# Nanobody substitutions against a DUF6894 domain-containing protein

The target is a DUF6894 domain-containing protein from Alphaproteobacteria.

Target sequence: MPKYFIDVAEGTHFIEDEVGTILPDRESGRQVALQSLSDMIKEDLPTGENQTFIATVRDEQGEESYCAKITLSARSSTPLA

Starting nanobody, numbered sequentially along the chain: DVQLQESGGGSVQAGGSLTLSCTASGLTTSRVFMGWYRQAPGKERELIATILFRSIPMYKDSVQGRFIITRDNTGDNTKSTVTLQMNRLKPEDTAVYYCNTRVLSTGEQTWGQGTRVTVSS

The predicted pose of the binder on its target:
């Protein structure tokens, strides 16, 4: 089965996957990238008004096969008081 | 400060199994990679398994299919425990195993004191 590398980023910081994961196909790589993004947000909510999370899938040749990005753009309203 | 408490390890015959555990406390975010590096005598420390949240674990080729990393984020995201189940151990797996955390947003790392694993042929 082919090997895929899942790089992740939060804001301006990037962590390259130097180890990789054996997955059956490219679709599995896509699903892992999306699951990773979902997990990054689900149990530890972003605290800023603008925040970016990226997951990138690379194959064994180093070619990007998938990239997904979630961007939070939020604003606080004037408090009721 | 992040603090790591390691447990497990020891001596086993080739083909045997061992379980390592590591609990990180003092976390300010749950968006951290947690996992293990190992260092065999005379060799450089190498990353062997890591996991971010409940995402797909990542394994070095030499341990893929034999080692299983799992993670439990109990509590309020200030504490997390990872477990490394090491199966079908080989003499080449003899090393000191270091728990590691790496914060995604900053890249900052924290290291455990190390846990010795000895596999006899």
């Amino acid at each position: 089965m082919p090997k895929y590398f899942i790089d992740v980023a939060e804001g301006t910081h990037f962590i390259e996957d130097e180890v990789g994961t054996i997955l059956p196909d490219r679709e599995s790589g896509r699903q892992v990238a999306l699951q990773s993004l979902s997990d990054m947000i689900k149990e530890d909510l972003p605290t800023g008004e603008n925040q970016t999370f990226i997951a990138t899938v690379r194959d064994e040749q180093g070619e990007e096969s998938y990239c997904a990005k979630i961007t939070l753009s939020a604003r606080s309203s004037t408090p009721l008081a | 400060d992040v603090q790591l408490q390691e447990s497990g390890g020891g001596s086993v015959q080739a083909g045997g199994s061992l379980t390592l555990s590591c609990t990180a406390s003092g976390l300010t975010t749950s968006r951290v990679f947690m996992g293990w590096y190992r260092q065999a005598p005379g060799k450089e420390r190498e990353l062997i398994a890591t996991i971010l949240f409940r995402s797909i674990p990542m394994y070095k080729d030499s341990v893929q299919g034999r080692f299983i990393i799992t993670r439990d984020n109990t509590g309020d995201n200030t504490k997390s425990t990872v477990t490394l189940q090491m199966n079908r151990l080989k003499p080449e797996d003899t090393a000191v195993y270091y728990c590691n955390t790496r914060v995604l947003s900053t890249g900052e790392q924290t290291w455990g004191q190390g846990t010795r694993v000895t596999v006899s042929s």

Every structure and binding outcome here comes from prediction, and none is measured.

## Design 1: p.Phe53Pro

Problem. Binder Phe53, in CDR2, rests against Asp39, Met40 and Glu43 of a target helix. How does proline fare there?

Solution. The design is predicted to bind more weakly, and the starting sequence remains the incumbent. No reliable pose emerges. Proline restricts the backbone and lacks an amide hydrogen, so it may distort the loop.

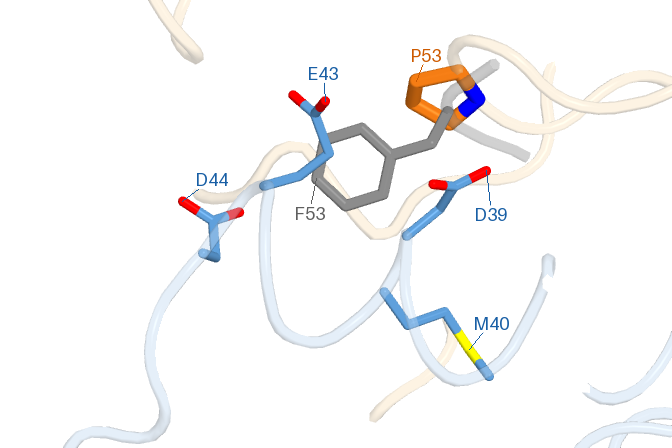
p.Phe53Pro near target Asp39, Met40, Glu43 and Asp44, with the old side chain gray, the new one orange and target residues blue. The close-ups each come from a single predicted structure, whose polar contacts are dashed; the discussion ignores those that don't recur across predictions.

## Design 2: p.Phe53Val

Problem. What if the same binder ring, lying against target Asp39, Met40 and Glu43, becomes valine?

Solution. Predicted affinity increases, and this design becomes the incumbent. Val53 keeps the Asp39 and Glu43 contacts, binder Arg54 now packs against Glu43, and binder Thr106 gains a backbone hydrogen bond to target His13. A compact side chain may let the loop settle better against the helix.

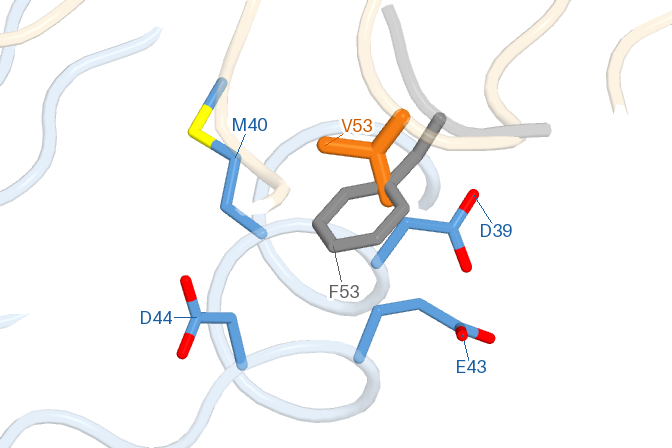
p.Phe53Val beside target Asp39, Met40, Glu43 and Asp44.

## Design 3: p.Ser105Arg

Problem. Binder Ser105, in CDR3, touches Glu10 on a target strand. What does a positive charge do here?

Solution. Predicted affinity is essentially unchanged, so serine stays. Arg105 keeps the contact and adds a salt bridge to Glu10. The cost of desolvating and ordering a long side chain may cancel the attraction.

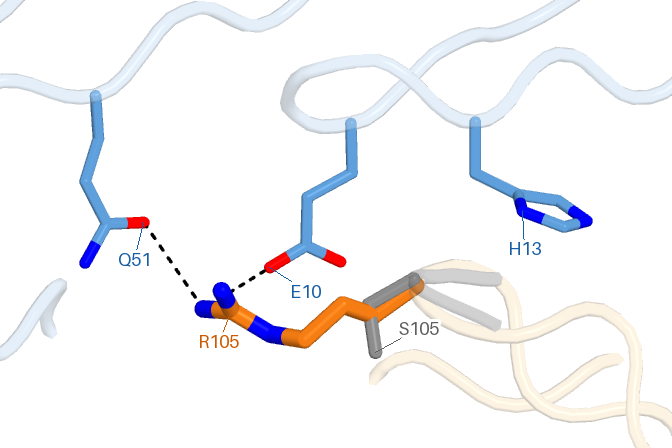
p.Ser105Arg with target Glu10, His13 and Gln51.

## Design 4: p.Ser30Val

Problem. In CDR1, binder Ser30 hydrogen-bonds through its backbone to target Asp44. How does valine compare?

Solution. The two are about level by the score, and the incumbent stands. Val30 preserves the bond and leans on target Glu43 and Asp44. A main-chain bond probably explains the tolerance, since either residue can supply it.

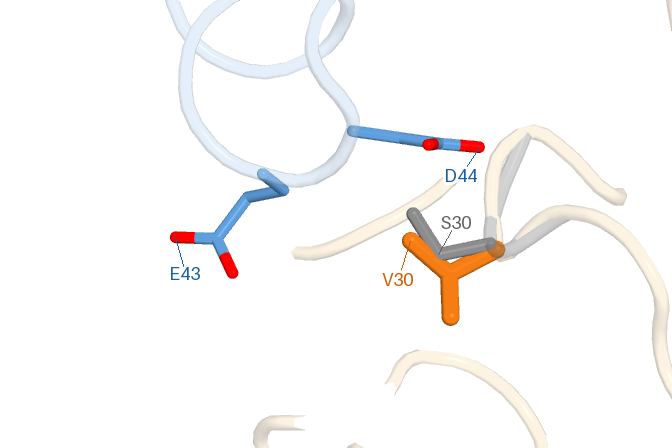
p.Ser30Val next to target Glu43 and Asp44.

## Design 5: p.Thr29Glu + p.Tyr59Gly

Problem. Binder Thr29 in CDR1 hydrogen-bonds to target Asp44, while Tyr59 in CDR2 grazes target Val19 and Gly20. What follows from replacing both?

Solution. The pair is computed to be strongly unfavorable and is discarded. The model finds no dependable pose. Glutamate could repel Asp44 and glycine could loosen CDR2, but their effects cannot be separated.

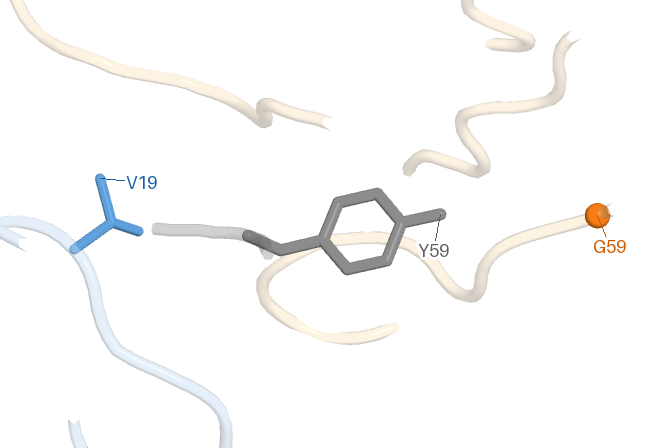
p.Tyr59Gly near target Val19, with the variant laid onto the earlier design's pose.

## Design 6: p.Val53Gly

Problem. Binder Val53 sits against target Asp39 and Glu43. What happens without its side chain?

Solution. Predicted affinity decreases, so valine is kept. Gly53 has no consistent target contact, and binder Thr106 loses its bond to His13. Taken with phenylalanine and proline, this suggests that the position favors modest bulk on an ordinary backbone.

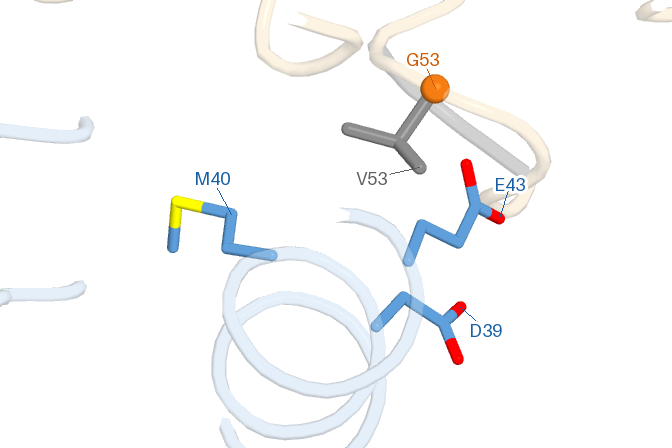
p.Val53Gly facing target Asp39, Met40 and Glu43.

## Design 7: p.Gly107Gln

Problem. The backbone of binder Gly107, in CDR3, hydrogen-bonds to target His13. What is the effect of glutamine?

Solution. This design is inferior by the score and is dropped. Gln107 bonds to the backbone of target Phe14 instead. Binder Ser105 picks up a backbone bond to His13 but leaves Glu10, and Thr106 loses its His13 bond. Glycine may permit a loop shape that better suits this strand.

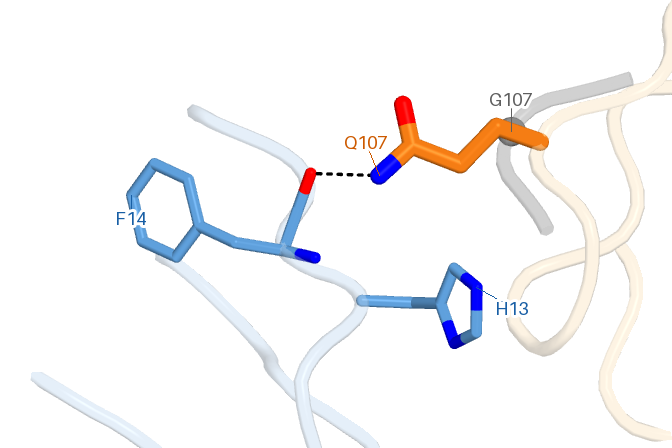
p.Gly107Gln alongside target His13 and Phe14.

## Design 8: p.Arg102Lys

Problem. Binder Arg102, in CDR3, lies against target Ile15. How does lysine perform?

Solution. The substitution is computed to be roughly neutral, and arginine stays. Lys102 also packs against Ile15, though the bond from binder Thr106 to His13 disappears. Either residue's hydrocarbon stem can probably cover the isoleucine.

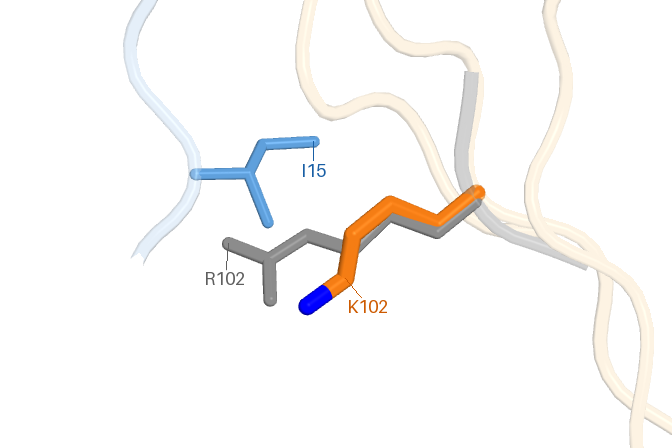
p.Arg102Lys against target Ile15.

## Design 9: p.Arg31Tyr

Problem. Binder Arg31, in CDR1, packs against the target's Glu10, Met40, Asp44 and Phe53. It also forms a salt bridge with Glu10 and hydrogen-bonds to the backbone of Met40 and Asp44. What does tyrosine do in its place?

Solution. The design is predicted to bind far more weakly and is set aside. No trustworthy pose remains. Tyrosine has neither the charge nor the spread of hydrogen-bond donors with which arginine appears to link the target's strand and helix.

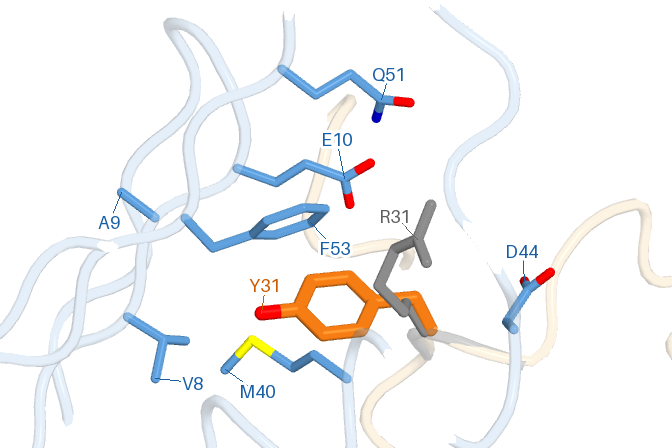
p.Arg31Tyr laid onto the earlier design's pose, among target Val8, Ala9, Glu10, Met40, Asp44, Gln51 and Phe53.

## Design 10: p.Pro57Leu

Problem. Binder Pro57, in CDR2, only brushes target Thr21. What comes of leucine here?

Solution. Leucine is superior by the score, giving a new incumbent. It lightly touches target Ile6, Val8, Asp17, Thr21, Val32 and Ser36. Binder Val53 now packs against Met40, Ser55 hydrogen-bonds to Asp39, and Gln64 bonds to the backbone of Ile22. Meanwhile, binder Ile56 eases off Val32, Leu104 leaves Ile15, and Thr106 loses its His13 bond. Removing proline may let CDR2 reseat, with leucine facing a partly hydrophobic patch.

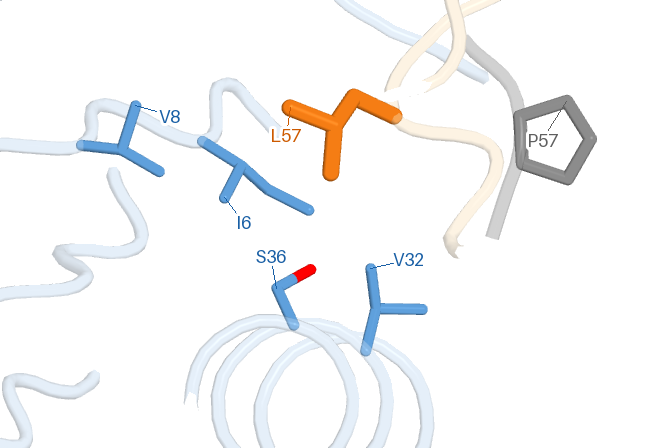
p.Pro57Leu near target Ile6, Val8, Val32 and Ser36, with the old binder laid onto the new pose.

## Design 11: p.Ser55Arg + p.Ile56Phe

Problem. In CDR2, binder Ser55 touches target Ser36 and hydrogen-bonds to Asp39, while Ile56 skims target Val32. How do larger residues at both positions fare?

Solution. Predicted affinity falls, and neither is adopted. Arg55 forms a salt bridge with Asp39, and Phe56 packs against target Ile6, Val8, Val32 and Ser36. Binder Leu104 regains Ile15, but Gln64 loses its Ile22 bond. These contacts do not readily explain the decline, and neither substitution can be singled out from this pair.

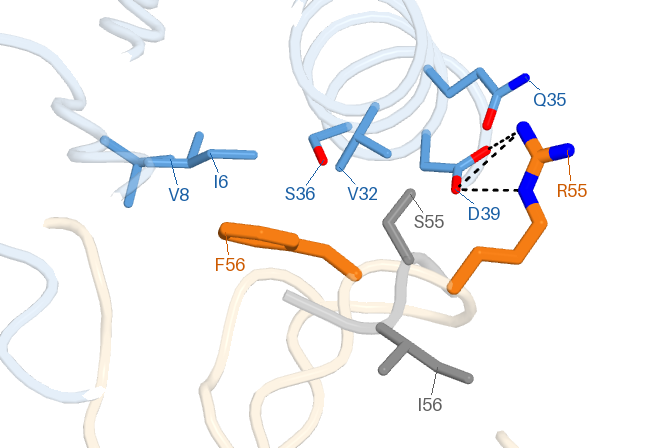
p.Ser55Arg + p.Ile56Phe with target Ile6, Val8, Val32, Gln35, Ser36 and Asp39.

## Design 12: p.Ser55Tyr + p.Gly107Pro

Problem. Binder Ser55 meets target Ser36 and Asp39, and the Gly107 backbone bonds to target His13. What do tyrosine and proline do together?

Solution. The combination is far inferior by the score, leaving the incumbent in place. Its pose is uncertain. Proline cannot donate a backbone hydrogen bond, and a rigid tyrosine ring might crowd the helix. Either or both could be responsible.

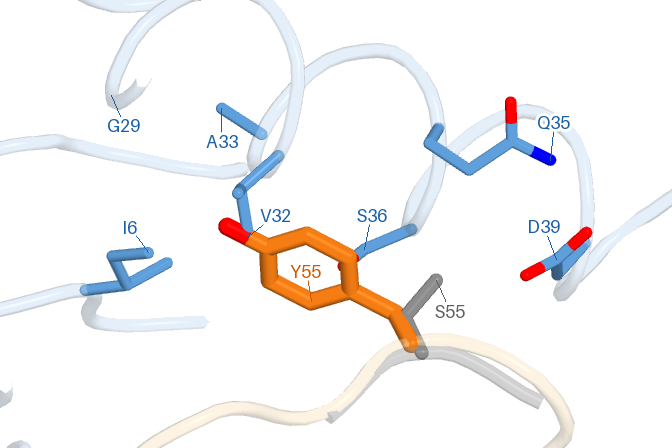
p.Ser55Tyr laid onto the earlier design's pose, near target Ile6, Gly29, Val32, Ala33, Gln35, Ser36 and Asp39.

## Design 13: p.Ser55Arg + p.Leu104Val

Problem. Binder Ser55 contacts target Ser36 and Asp39, while Leu104 in CDR3 covers target Val8, Ala9, Glu10 and Met40. What results from lengthening the first and shortening the second?

Solution. The design is predicted to bind more tightly, and both substitutions enter the incumbent. Arg55 lies along target Val32 and Gln35, hydrogen-bonds to Gln35 and forms a salt bridge with Asp39. Val104 packs against Ile15. Binder Arg54 gains contact with Asp39, Leu57 with Ile6, and Tyr59 makes a backbone-to-backbone bond with Gly20. Arginine plausibly suits the acidic helix, but it also appears in design 11, and neither substitution can claim the gain alone.

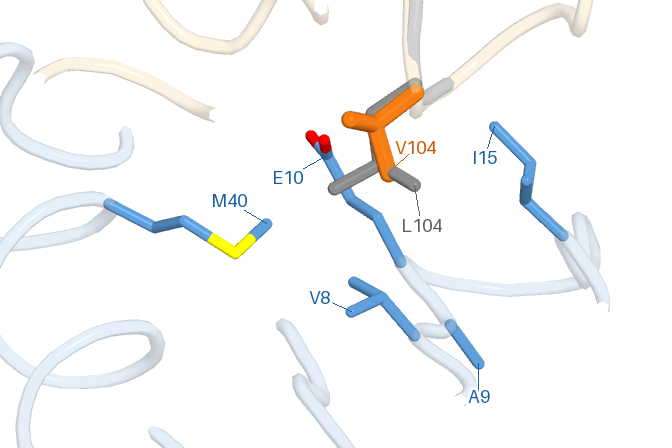
p.Leu104Val with target Val8, Ala9, Glu10, Ile15 and Met40.

## Design 14: p.Ile56Phe

Problem. Binder Ile56 makes only glancing contact with target Val32. How does phenylalanine fare by itself in the new incumbent?

Solution. It is computed to be unfavorable, so isoleucine stays. Phe56 packs against target Ile6, Val32 and Ser36, and binder Arg31 gains a salt bridge to Asp44. However, binder Arg54 loses its packing on Asp39, and Arg55 loses Val32 and its Gln35 hydrogen bond. The ring seems to gain contacts at its neighbors' expense, and it may also have burdened design 11.

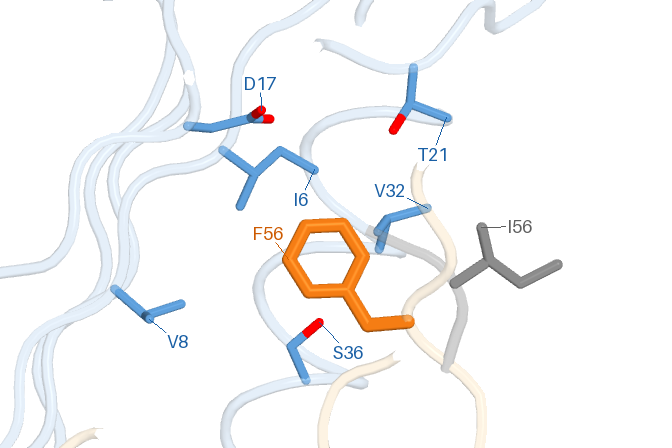
p.Ile56Phe among target Ile6, Val8, Asp17, Thr21, Val32 and Ser36.

## Design 15: p.Leu52Phe

Problem. Binder Leu52, in CDR2, nestles against target Val8 and Met40. What does an aromatic ring do here?

Solution. Predicted affinity decreases sharply, and leucine is retained. Phe52 keeps only Met40, while binder Val104 takes up Val8. Packing is lost between binder Val53 and Met40, Arg54 and Asp39, and Arg55 and Val32. The ring probably fits poorly and pushes CDR2 away from the helix.

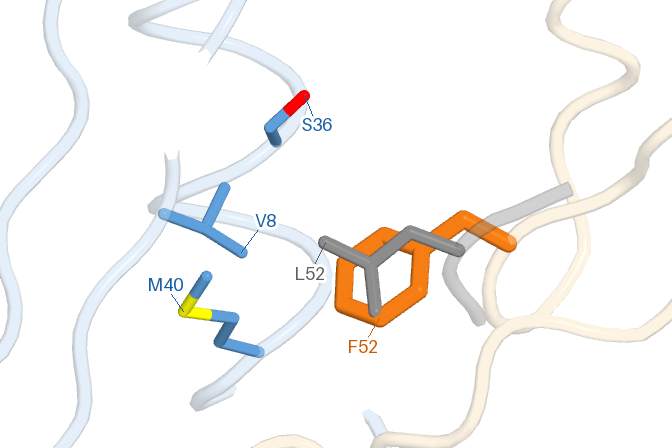
p.Leu52Phe by target Val8, Ser36 and Met40.

## Design 16: p.Ser30Val

Problem. Binder Ser30 still bonds through its backbone to target Asp44. How does valine compare in the current incumbent?

Solution. Predicted affinity hardly moves, and serine stays. Val30 keeps the bond and touches target Glu43, while binder Asp61 packs against target Lys3. Again, the backbone seems to matter more than the side chain.

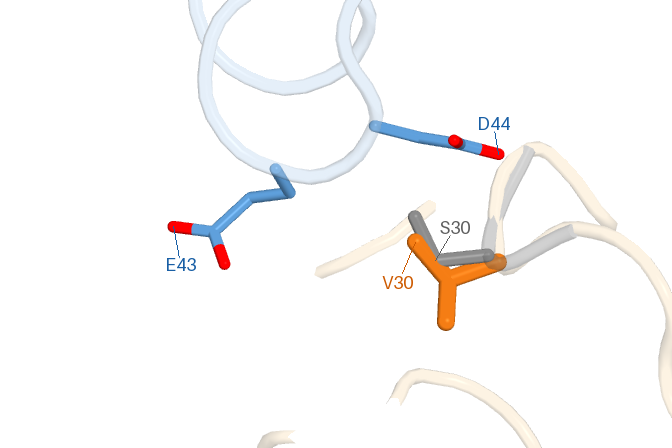
p.Ser30Val beside target Glu43 and Asp44.

## Design 17: p.Thr29Lys

Problem. Binder Thr29 hydrogen-bonds to target Asp44. What happens when lysine faces that carboxylate?

Solution. The design is predicted to bind much more weakly and is not kept. Lys29 scarcely reaches Asp44, and binder Tyr59 loses its packing against target Thr21. Together with the glutamate in design 5, this suggests that a short, well-placed hydroxyl matters more here than charge.

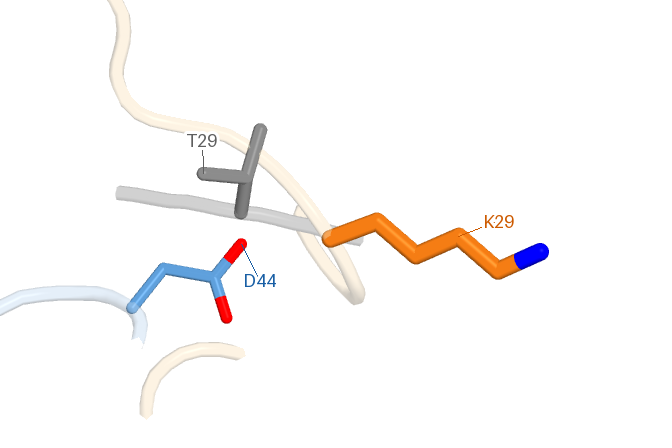
p.Thr29Lys near target Asp44.

## Design 18: p.Val32His

Problem. The binder's own Val32, in CDR1, has no lasting target contact. What does histidine change?

Solution. The result is about even by the score, so the incumbent holds. His32 likewise stays clear of the target, which probably explains the tolerance. Binder Ser30 gains packing and a hydrogen bond to the backbone of Glu43, and Asp61 packs against Lys3, without evident benefit.

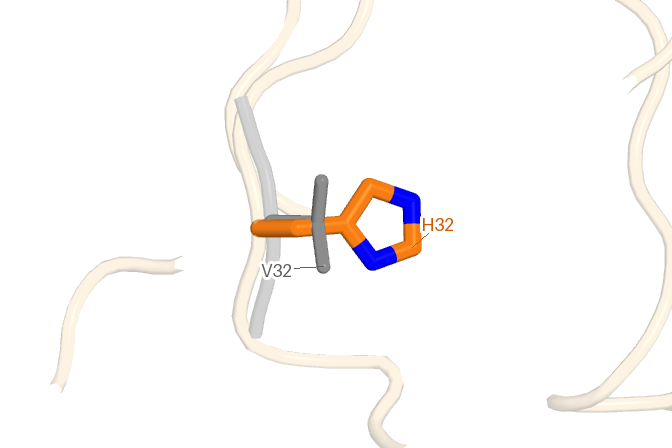
p.Val32His, with no target residue close enough to be drawn.

## Design 19: p.Arg31Lys + p.Leu52Gly

Problem. Binder Arg31 ties together target Glu10, Met40, Asp44 and Phe53, while Leu52 packs against Val8 and Met40. How does the design fare with lysine and glycine?

Solution. The pair is computed to be highly unfavorable and is rejected. No convincing pose is found. Lysine keeps the charge but lacks arginine's flat, multi-donor head, and glycine gives up leucine's packing. The share of each is unknown.

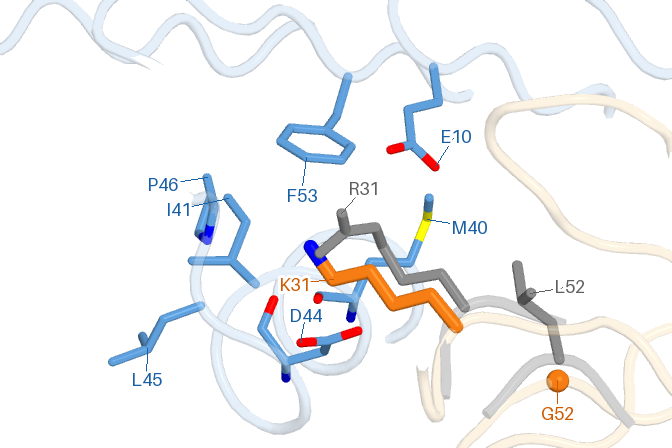
p.Arg31Lys + p.Leu52Gly laid onto the earlier design's pose, with target Glu10, Met40, Ile41, Asp44, Leu45, Pro46 and Phe53.

## What the predictions favor

The best overall is design 13, carrying p.Phe53Val + p.Ser55Arg + p.Pro57Leu + p.Leu104Val. It is predicted to bind far more tightly than the starting nanobody, with a confidently modelled interface.

Final sequence: DVQLQESGGGSVQAGGSLTLSCTASGLTTSRVFMGWYRQAPGKERELIATILVRRILMYKDSVQGRFIITRDNTGDNTKSTVTLQMNRLKPEDTAVYYCNTRVVSTGEQTWGQGTRVTVSS

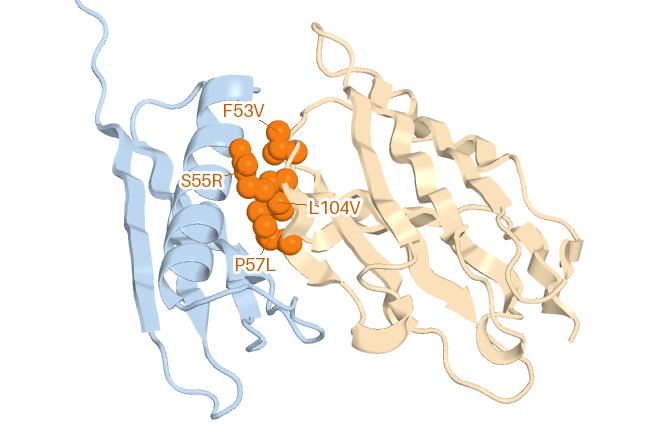
The whole final complex, with the target pale blue, the binder pale orange and side chains that differ from the start as orange spheres.

The predictions favor a binder that meets the target's acidic residues with well-placed donors. Binder Arg31 engages Glu10 and the backbone of Met40 and Asp44, and Thr29 hydrogen-bonds to Asp44. Binder Arg54 and Arg55 pair with Glu43 and Asp39, although the gain with Arg55 is seen only alongside Val104.

For packing, they favor small to medium aliphatic side chains: binder Leu52 against Val8 and Met40, Val53 against the helix, Leu57 against Ile6 and Val104 against Ile15. Binder positions 30, 32, 102 and 105 tolerate the substitutions tried, without gain.

They disfavor phenylalanine at binder positions 52 and 56, proline or glycine at 53, tyrosine at 31, lysine at 29 and glutamine in place of Gly107. An added salt bridge or a larger contact patch does not by itself raise predicted affinity, and new contacts are best judged by what they do to those already in place.